Editing an antibody Fv against sheep interleukin-8

The starting design is an antibody Fv, a pair of heavy and light variable domains, modelled against the chemokine interleukin-8 from Ovis aries.

Target: AVLSRMSTELRCQCIKTHSTPFHPKFIKELRVIESGPHCENSEIIVKLTNGKEVCLDPKEKWVQKVVQAFLKRAEKQDP

Starting design: VH: QVQLVQSGAEVKKPGSSVKVSCKASGGTFSSATDSWVRQAPGQGLEYLGEVILFIGNTNYNKKFKGRVTITADKSTSTAYMELSSLRSEDTAVYYCARRNNPISPGGGNLDYWGQGTMVTVSS VL: DVVMTQSPLSLPVTLGQPASISCRSSQSLEDSGGMSLLNWFQQRPGQSPRRLIYKTSNRDSGVPDRFSGSGSGTDFTLKISRVEAEDVGVYYCMQHDLGPPTFGQGTKLEIK

Computed backbone of the complex, before any changes:
Amino acid sequence: AVLSRMSTELRCQCIKTHSTPFHPKFIKELRVIESGPHCENSEIIVKLTNGKEVCLDPKEKWVQKVVQAFLKRAEKQDP
Amino acid sequence: QVQLVQSGAEVKKPGSSVKVSCKASGGTFSSATDSWVRQAPGQGLEYLGEVILFIGNTNYNKKFKGRVTITADKSTSTAYMELSSLRSEDTAVYYCARRNNPISPGGGNLDYWGQGTMVTVSS
Amino acid sequence: DVVMTQSPLSLPVTLGQPASISCRSSQSLEDSGGMSLLNWFQQRPGQSPRRLIYKTSNRDSGVPDRFSGSGSGTDFTLKISRVEAEDVGVYYCMQHDLGPPTFGQGTKLEIK
């Protein structure tokens, strides 16, 4: 075993991905957790306008469209 | 500082393919977008396509759709552009560029360019 | 695709004088709650392109304040208030607002 402080928990943050498409206007924040010791997969976590956090599967086409739309909106509004 | 280092110059025959690499050093950008742009001798800049690194989504210039394939390897921080069915008019300097997406609050609005890769297509 | 048209294509300028480069898009880059994604690039002889302006009017770090960008809709302008010798090169506008990114044909700035 290695130092526990360097490995917060050896598991993914996302247990299950959200499968129902939604409009990108409902995304308040988007963050990416890179793969590493905790999880072999990169994870997309979205905070919605209603306060919920959901995980998205980057392989789904609807996810790719929603994320791309959000990124463009965020870029145009960023100061 | 992020540096983008491209693979070396290539001389190719018509009908063949070329694959140019672009390695990022000095940083990791899971939320970056890598773009490819070319410039024929004495001519202007022409967009080929891009990949949003984290989600793998690609966008291509229709002029080159079917001939351009853009990929990336996150483990080595390297992007690739492959152009197939080469013609003499594909002779150009090929650039990679990387910009940060807005989902990385600490990243700012940054834009980095590689040094360029000369691809010469001649018989 | 959005066609970007620059004017003039060749711009000889006396040192210390202002310069202005126009860029017009074939479709409006209207701001839907934000700035148009319209960039300006400088390419000095023998060098890779360098971004000067992003989102119409924001200067990149290290870009002198004599460079400014403005515009909206279909009409965009890059201005250099006092041209210096190191400003020689080709200037490109580029939009990444609608569809695939597209470049203008370039404006060659020369000292006369």

Numbering is sequential along each chain, not by an antibody scheme. Binder residues are marked heavy or light, and unmarked residues are the target's. All structures and outcomes here are computed, with no experimental confirmation.

The heavy chain straddles the target's strands and helix. In CDR-H2, heavy F54 lies against V32 and I44, and heavy I55 against P58, Q64 and V67. In CDR-H3, heavy P102 rests on the helix, while heavy I103 reaches L30, V32 and L71. The light chain meets the helix's charged end, around K72, E75 and K76.

The first candidate carries heavy S30H, heavy N59T and light G33Q, which together slightly strengthen predicted binding. Heavy H30 keeps a hydrogen bond to E34 and, being larger than serine, also reaches V32. Heavy T59 hydrogen-bonds to Q68, which asparagine only grazed, while light Q33 stays peripheral. Either heavy edit could explain the gain, and all three are kept.

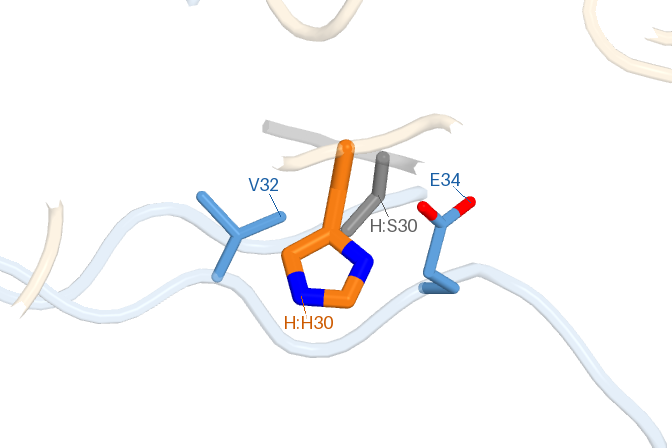
Heavy S30H beside target V32 and E34, with the old side chain gray, the new one orange and target residues blue. These views use one predicted model apiece and draw its polar contacts as dashes; only those that persist from model to model count as bonds in the text.

With heavy I103L and heavy P105L, the modelled interaction is weaker than that of the best design so far. Heavy L103 trades L30 for V32 and L71, and heavy L105 meets R31, while heavy H30 loses its hydrogen bond to E34. Removing a rigid proline may rearrange CDR-H3. Neither edit is kept.

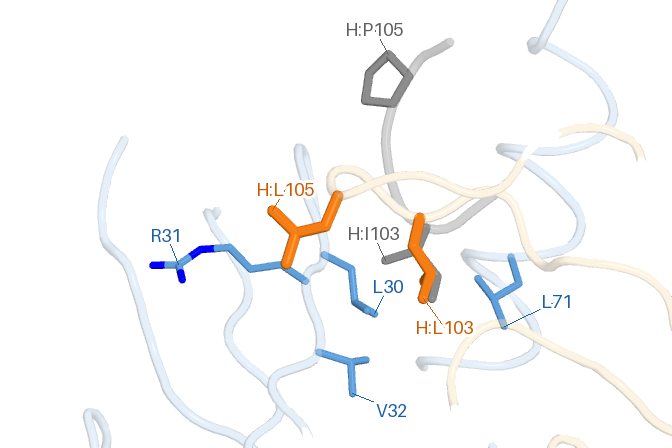
Heavy I103L and P105L with target L30, R31, V32 and L71.

For heavy T59H, heavy P102V and heavy I103D, the predicted change in binding is a large decrease. The binder cannot be placed reliably, so there are no new contacts to interpret. Putting a charged aspartate where isoleucine touched the nonpolar L30 is one plausible cost. The edits are dropped.

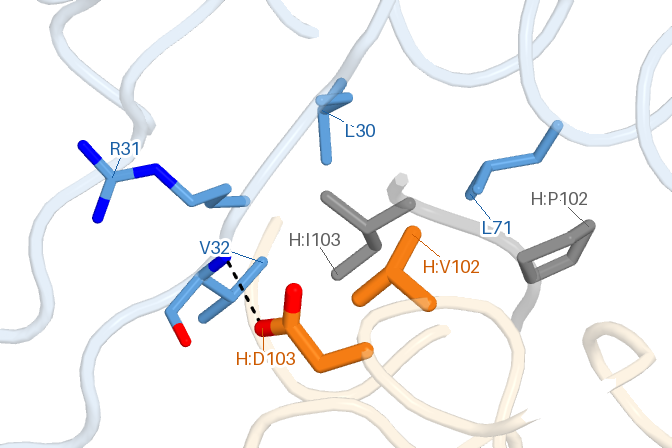
Heavy P102V and I103D with target L30, R31, V32 and L71, the old binder laid onto the new pose.

The likely effect of heavy G107Q with light Q33D is slightly stronger computed binding. In CDR-L1, where glutamine only brushed Q77, light D33 forms a salt bridge with K76 and a backbone hydrogen bond to Q77. Heavy position 107 has no steady contact before or after, so charge pairing is the more evident explanation. Both edits carry forward.

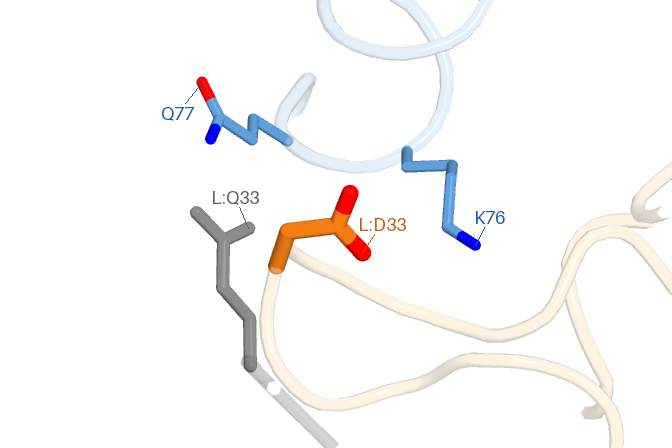
Light Q33D with target K76 and Q77.

Following heavy I55V and light H96R, predicted binding is reduced. In CDR-L3, light R96 gains a salt bridge with E75 and a backbone hydrogen bond to K72, residues histidine hardly reached. However, the shorter heavy V55 gives up P58, Q64 and V67 to sit against V32 and I44, and heavy I52 loses Q68. This drift from the helix may outweigh the new charge pair, and the candidate is set aside.

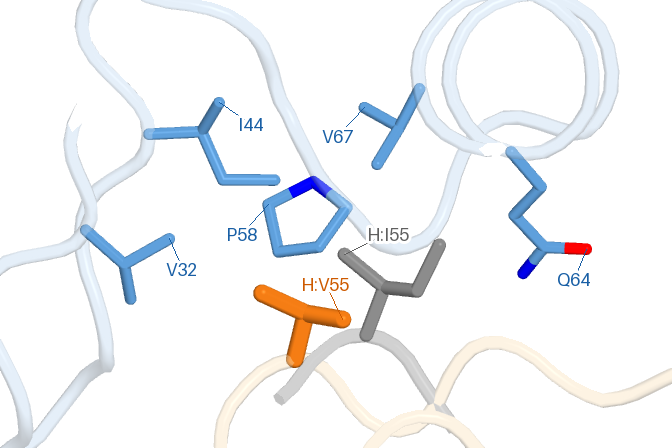
Heavy I55V with target V32, I44, P58, Q64 and V67.

A candidate with heavy T59N, light M35V and light D97Q has lower predicted affinity than the best design so far. Heavy N59 hydrogen-bonds to Q68, but both light edits exchange polar links to K76 for simple contact: a backbone hydrogen bond at light 35 and a salt bridge at light 97. A looser hold on that lysine may contribute. None of the edits is retained.

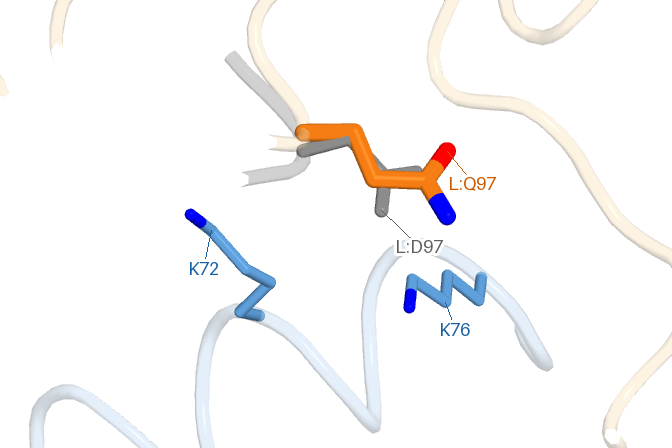
Light D97Q with target K72 and K76.

Heavy I55V, heavy N57K and light H96R together strengthen predicted binding. Heavy K57 lies along Q64 and Q68, where asparagine met only Q64. Heavy V55 loses I44 but holds P58, Q64 and V67 and adds a backbone hydrogen bond to Q64, while light R96 again pairs with E75. Only heavy N57K separates this candidate from the earlier one with the other two edits, so it makes the difference in this setting, perhaps because its long side chain steadies CDR-H2 on the helix. All three are kept.

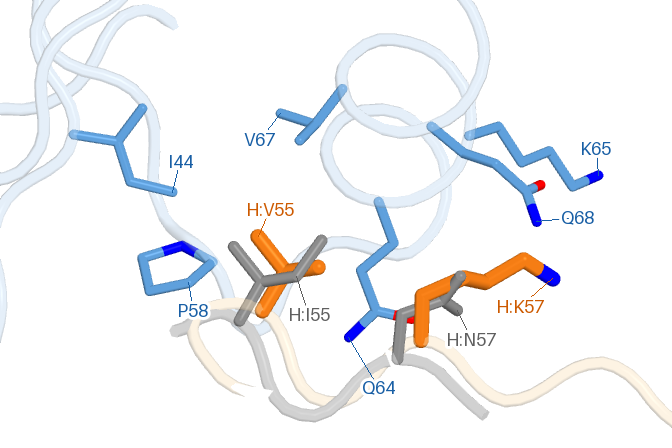
Heavy I55V and N57K with target I44, P58, Q64, K65, V67 and Q68.

Carrying light D33L, light G34F and light M35E, the binder forms a far weaker modelled interaction than the best design so far. The old residues touched R73 and bonded to the backbone of K76, whereas the new placement is too uncertain to read. Replacing a flexible glycine with a bulky ring could distort CDR-L1, although either neighboring edit may matter too. All are discarded.

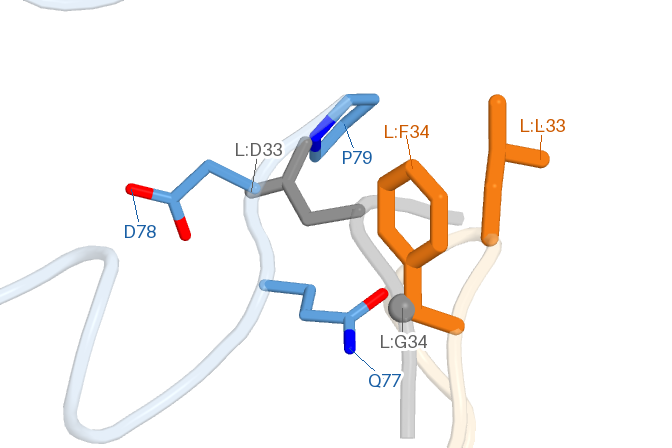
Light D33L and G34F with target Q77, D78 and P79, the old binder laid onto the new pose.

Heavy F54I, heavy K57I and light D97Q bring a decrease in predicted binding. The phenylalanine spanned L30, V32, I44, V67 and L71, and of that hydrophobic patch the smaller heavy I54 keeps only V32, turning to E34 and S42. Heavy I57 adds P58 and V67, but light Q97 loses the K76 salt bridge. Uncovering the patch is a plausible cost, and the edits are not kept.

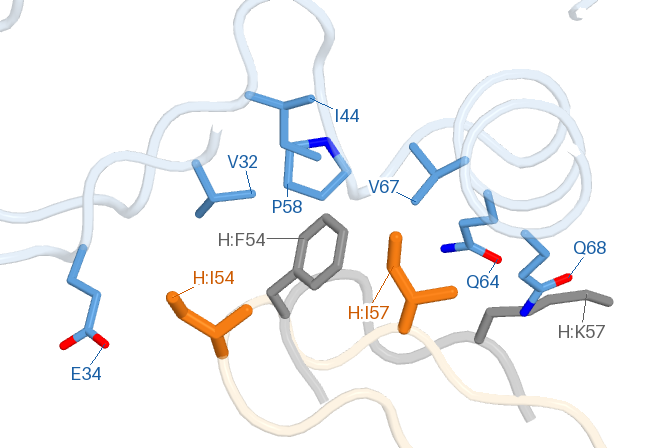
Heavy F54I and K57I with target V32, E34, I44, P58, Q64, V67 and Q68.

The expected effect of heavy V55I with light D97T is that binding gets neither clearly stronger nor weaker. Heavy I55 makes the same contacts as valine. Light T97 only skims K72 and K76, which suggests that the aspartate's salt bridge is dispensable here. The best design so far stands.

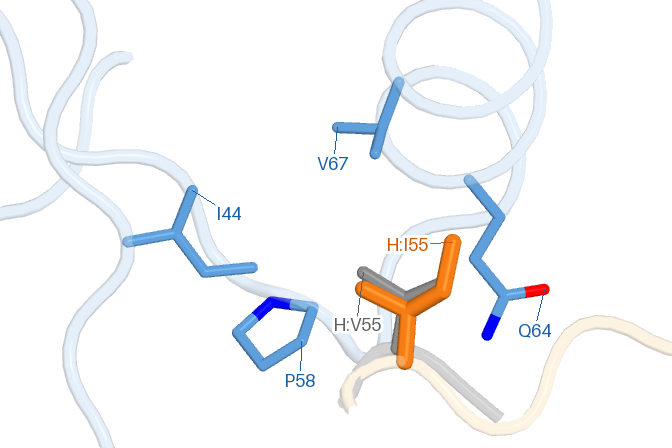
Heavy V55I with target I44, P58, Q64 and V67.

After heavy T28S, heavy H30L and heavy T59N, computed binding is essentially unaltered. In CDR-H1, heavy S28 gains a hydrogen bond to E34, while heavy L30 keeps E34 but loses V32. Heavy N59 bonds to Q68 just as threonine did. Small gains and losses may cancel, and nothing carries forward.

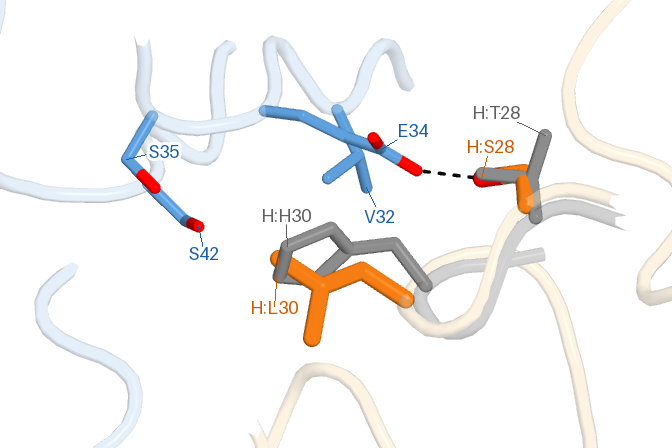
Heavy H30L and T28S with target V32, E34, S35 and S42.

With heavy P102F and light L37H, predicted affinity is far lower than for the best design so far. Heavy F102 leaves A74 and E75 for L30 and V32, and heavy I103 loses L30, as though displaced by the ring. Light H37 gains a hydrogen bond to the K76 backbone but loses E75. Poorer fit along the helix may explain the drop, and both edits are dropped.

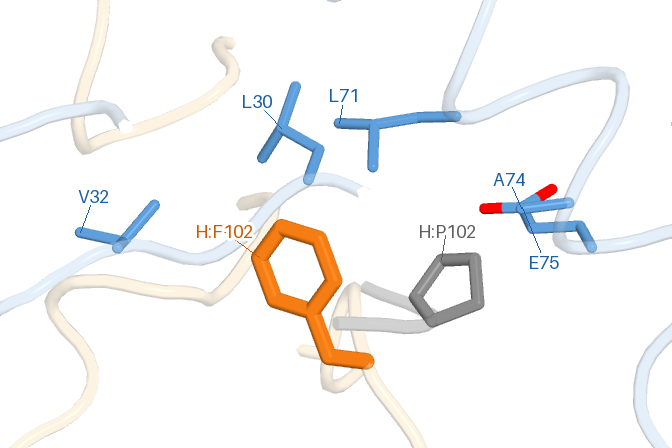
Heavy P102F with target L30, V32, L71, A74 and E75.

Heavy V55L, heavy P102I and light R96D weaken predicted binding. Heavy L55 preserves valine's contacts, while heavy I102 exchanges L71 for D78. Light D96 finds a salt bridge with K72 but puts a negative charge near E75, the arginine's former partner. Repulsion and the lost hydrophobic contact may both contribute, and the candidate is set aside.

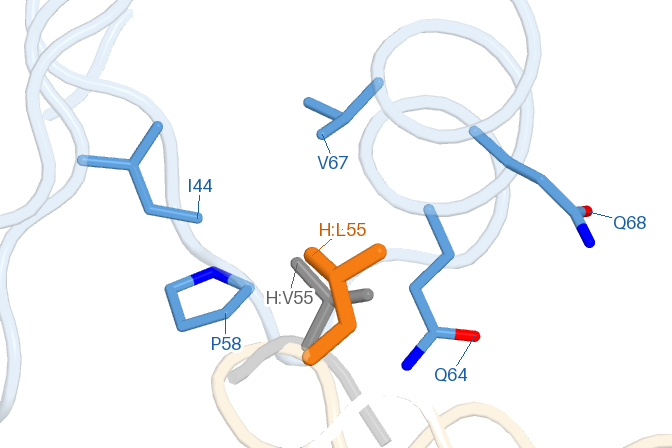
Heavy V55L with target I44, P58, Q64, V67 and Q68.

Carrying heavy I103L, heavy L110M and light M35V, the binder roughly matches the best design so far in modelled binding. Heavy L103 keeps L30 and adds L71, heavy 110 still makes no steady contact, and light V35 retains the backbone bond to K76. This tolerance hints that heavy I103L and light M35V were not the main causes of their earlier candidates' losses. The edits are not adopted.

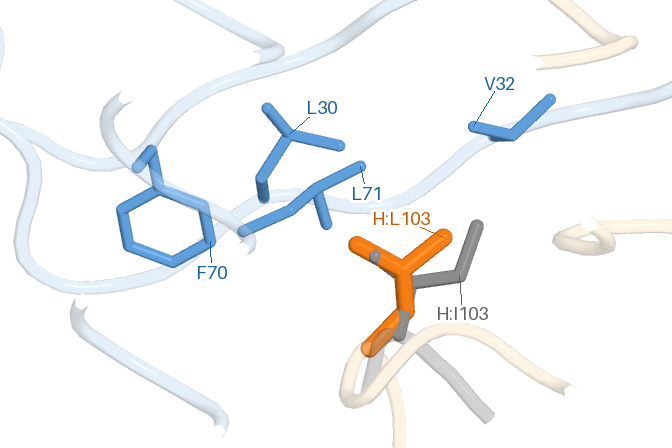
Heavy I103L with target L30, V32, F70 and L71.

For light S32D and light D97Q, the prediction is a probable decrease in binding. Light 32 has no steady contact either way. Light Q97 loses its K76 salt bridge, though light D33 gains one. Since threonine was tolerated at light 97, lost charge alone does not explain the result. Neither edit is kept.

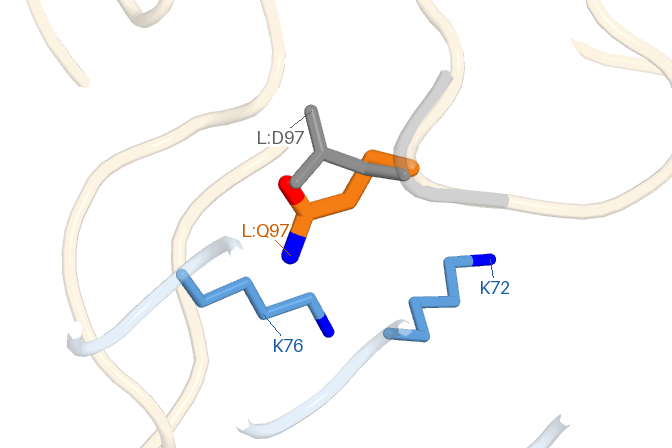
Light D97Q beside target K72 and K76.

The best design overall carries heavy S30H, I55V, N57K, N59T and G107Q, with light G33D and H96R. Its interface is modelled with confidence, and its predicted binding is far better than the starting design's.

Final design: VH: QVQLVQSGAEVKKPGSSVKVSCKASGGTFHSATDSWVRQAPGQGLEYLGEVILFVGKTTYNKKFKGRVTITADKSTSTAYMELSSLRSEDTAVYYCARRNNPISPGQGNLDYWGQGTMVTVSS VL: DVVMTQSPLSLPVTLGQPASISCRSSQSLEDSDGMSLLNWFQQRPGQSPRRLIYKTSNRDSGVPDRFSGSGSGTDFTLKISRVEAEDVGVYYCMQRDLGPPTFGQGTKLEIK

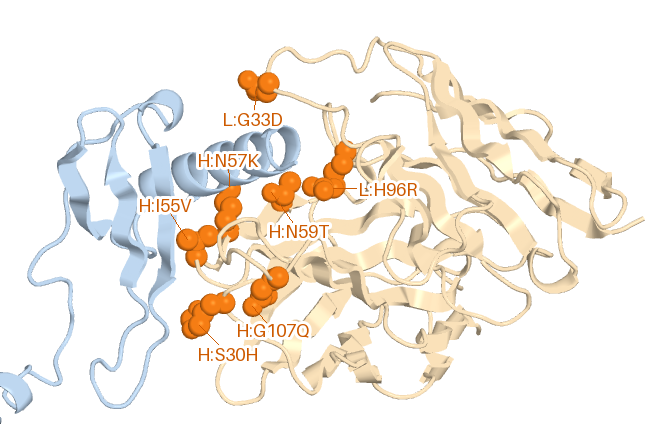
The whole final complex, with the target pale blue, the binder pale orange and side chains that differ from the start as orange spheres.

Against this target, the predictions favor hydrophobic cover between the strands and the helix: an aromatic ring at heavy 54, a compact proline at heavy 102, and isoleucine or leucine at heavy 103. Along Q64, V67 and Q68, they favor valine or isoleucine at heavy 55, a hydrogen-bonding threonine or asparagine at heavy 59, and lysine at heavy 57, the most directly supported choice. At the helix's charged end, they favor arginine at light 96 facing E75, when accompanied by heavy K57, and acidic light-chain residues near K76.

The predictions lean against charge at heavy 103, replacing the prolines at heavy 102 and 105, bulky hydrophobic residues at light 33 and 34, an acid at light 96 and glutamine at light 97. Each of those warnings is an inference from edits made in combination.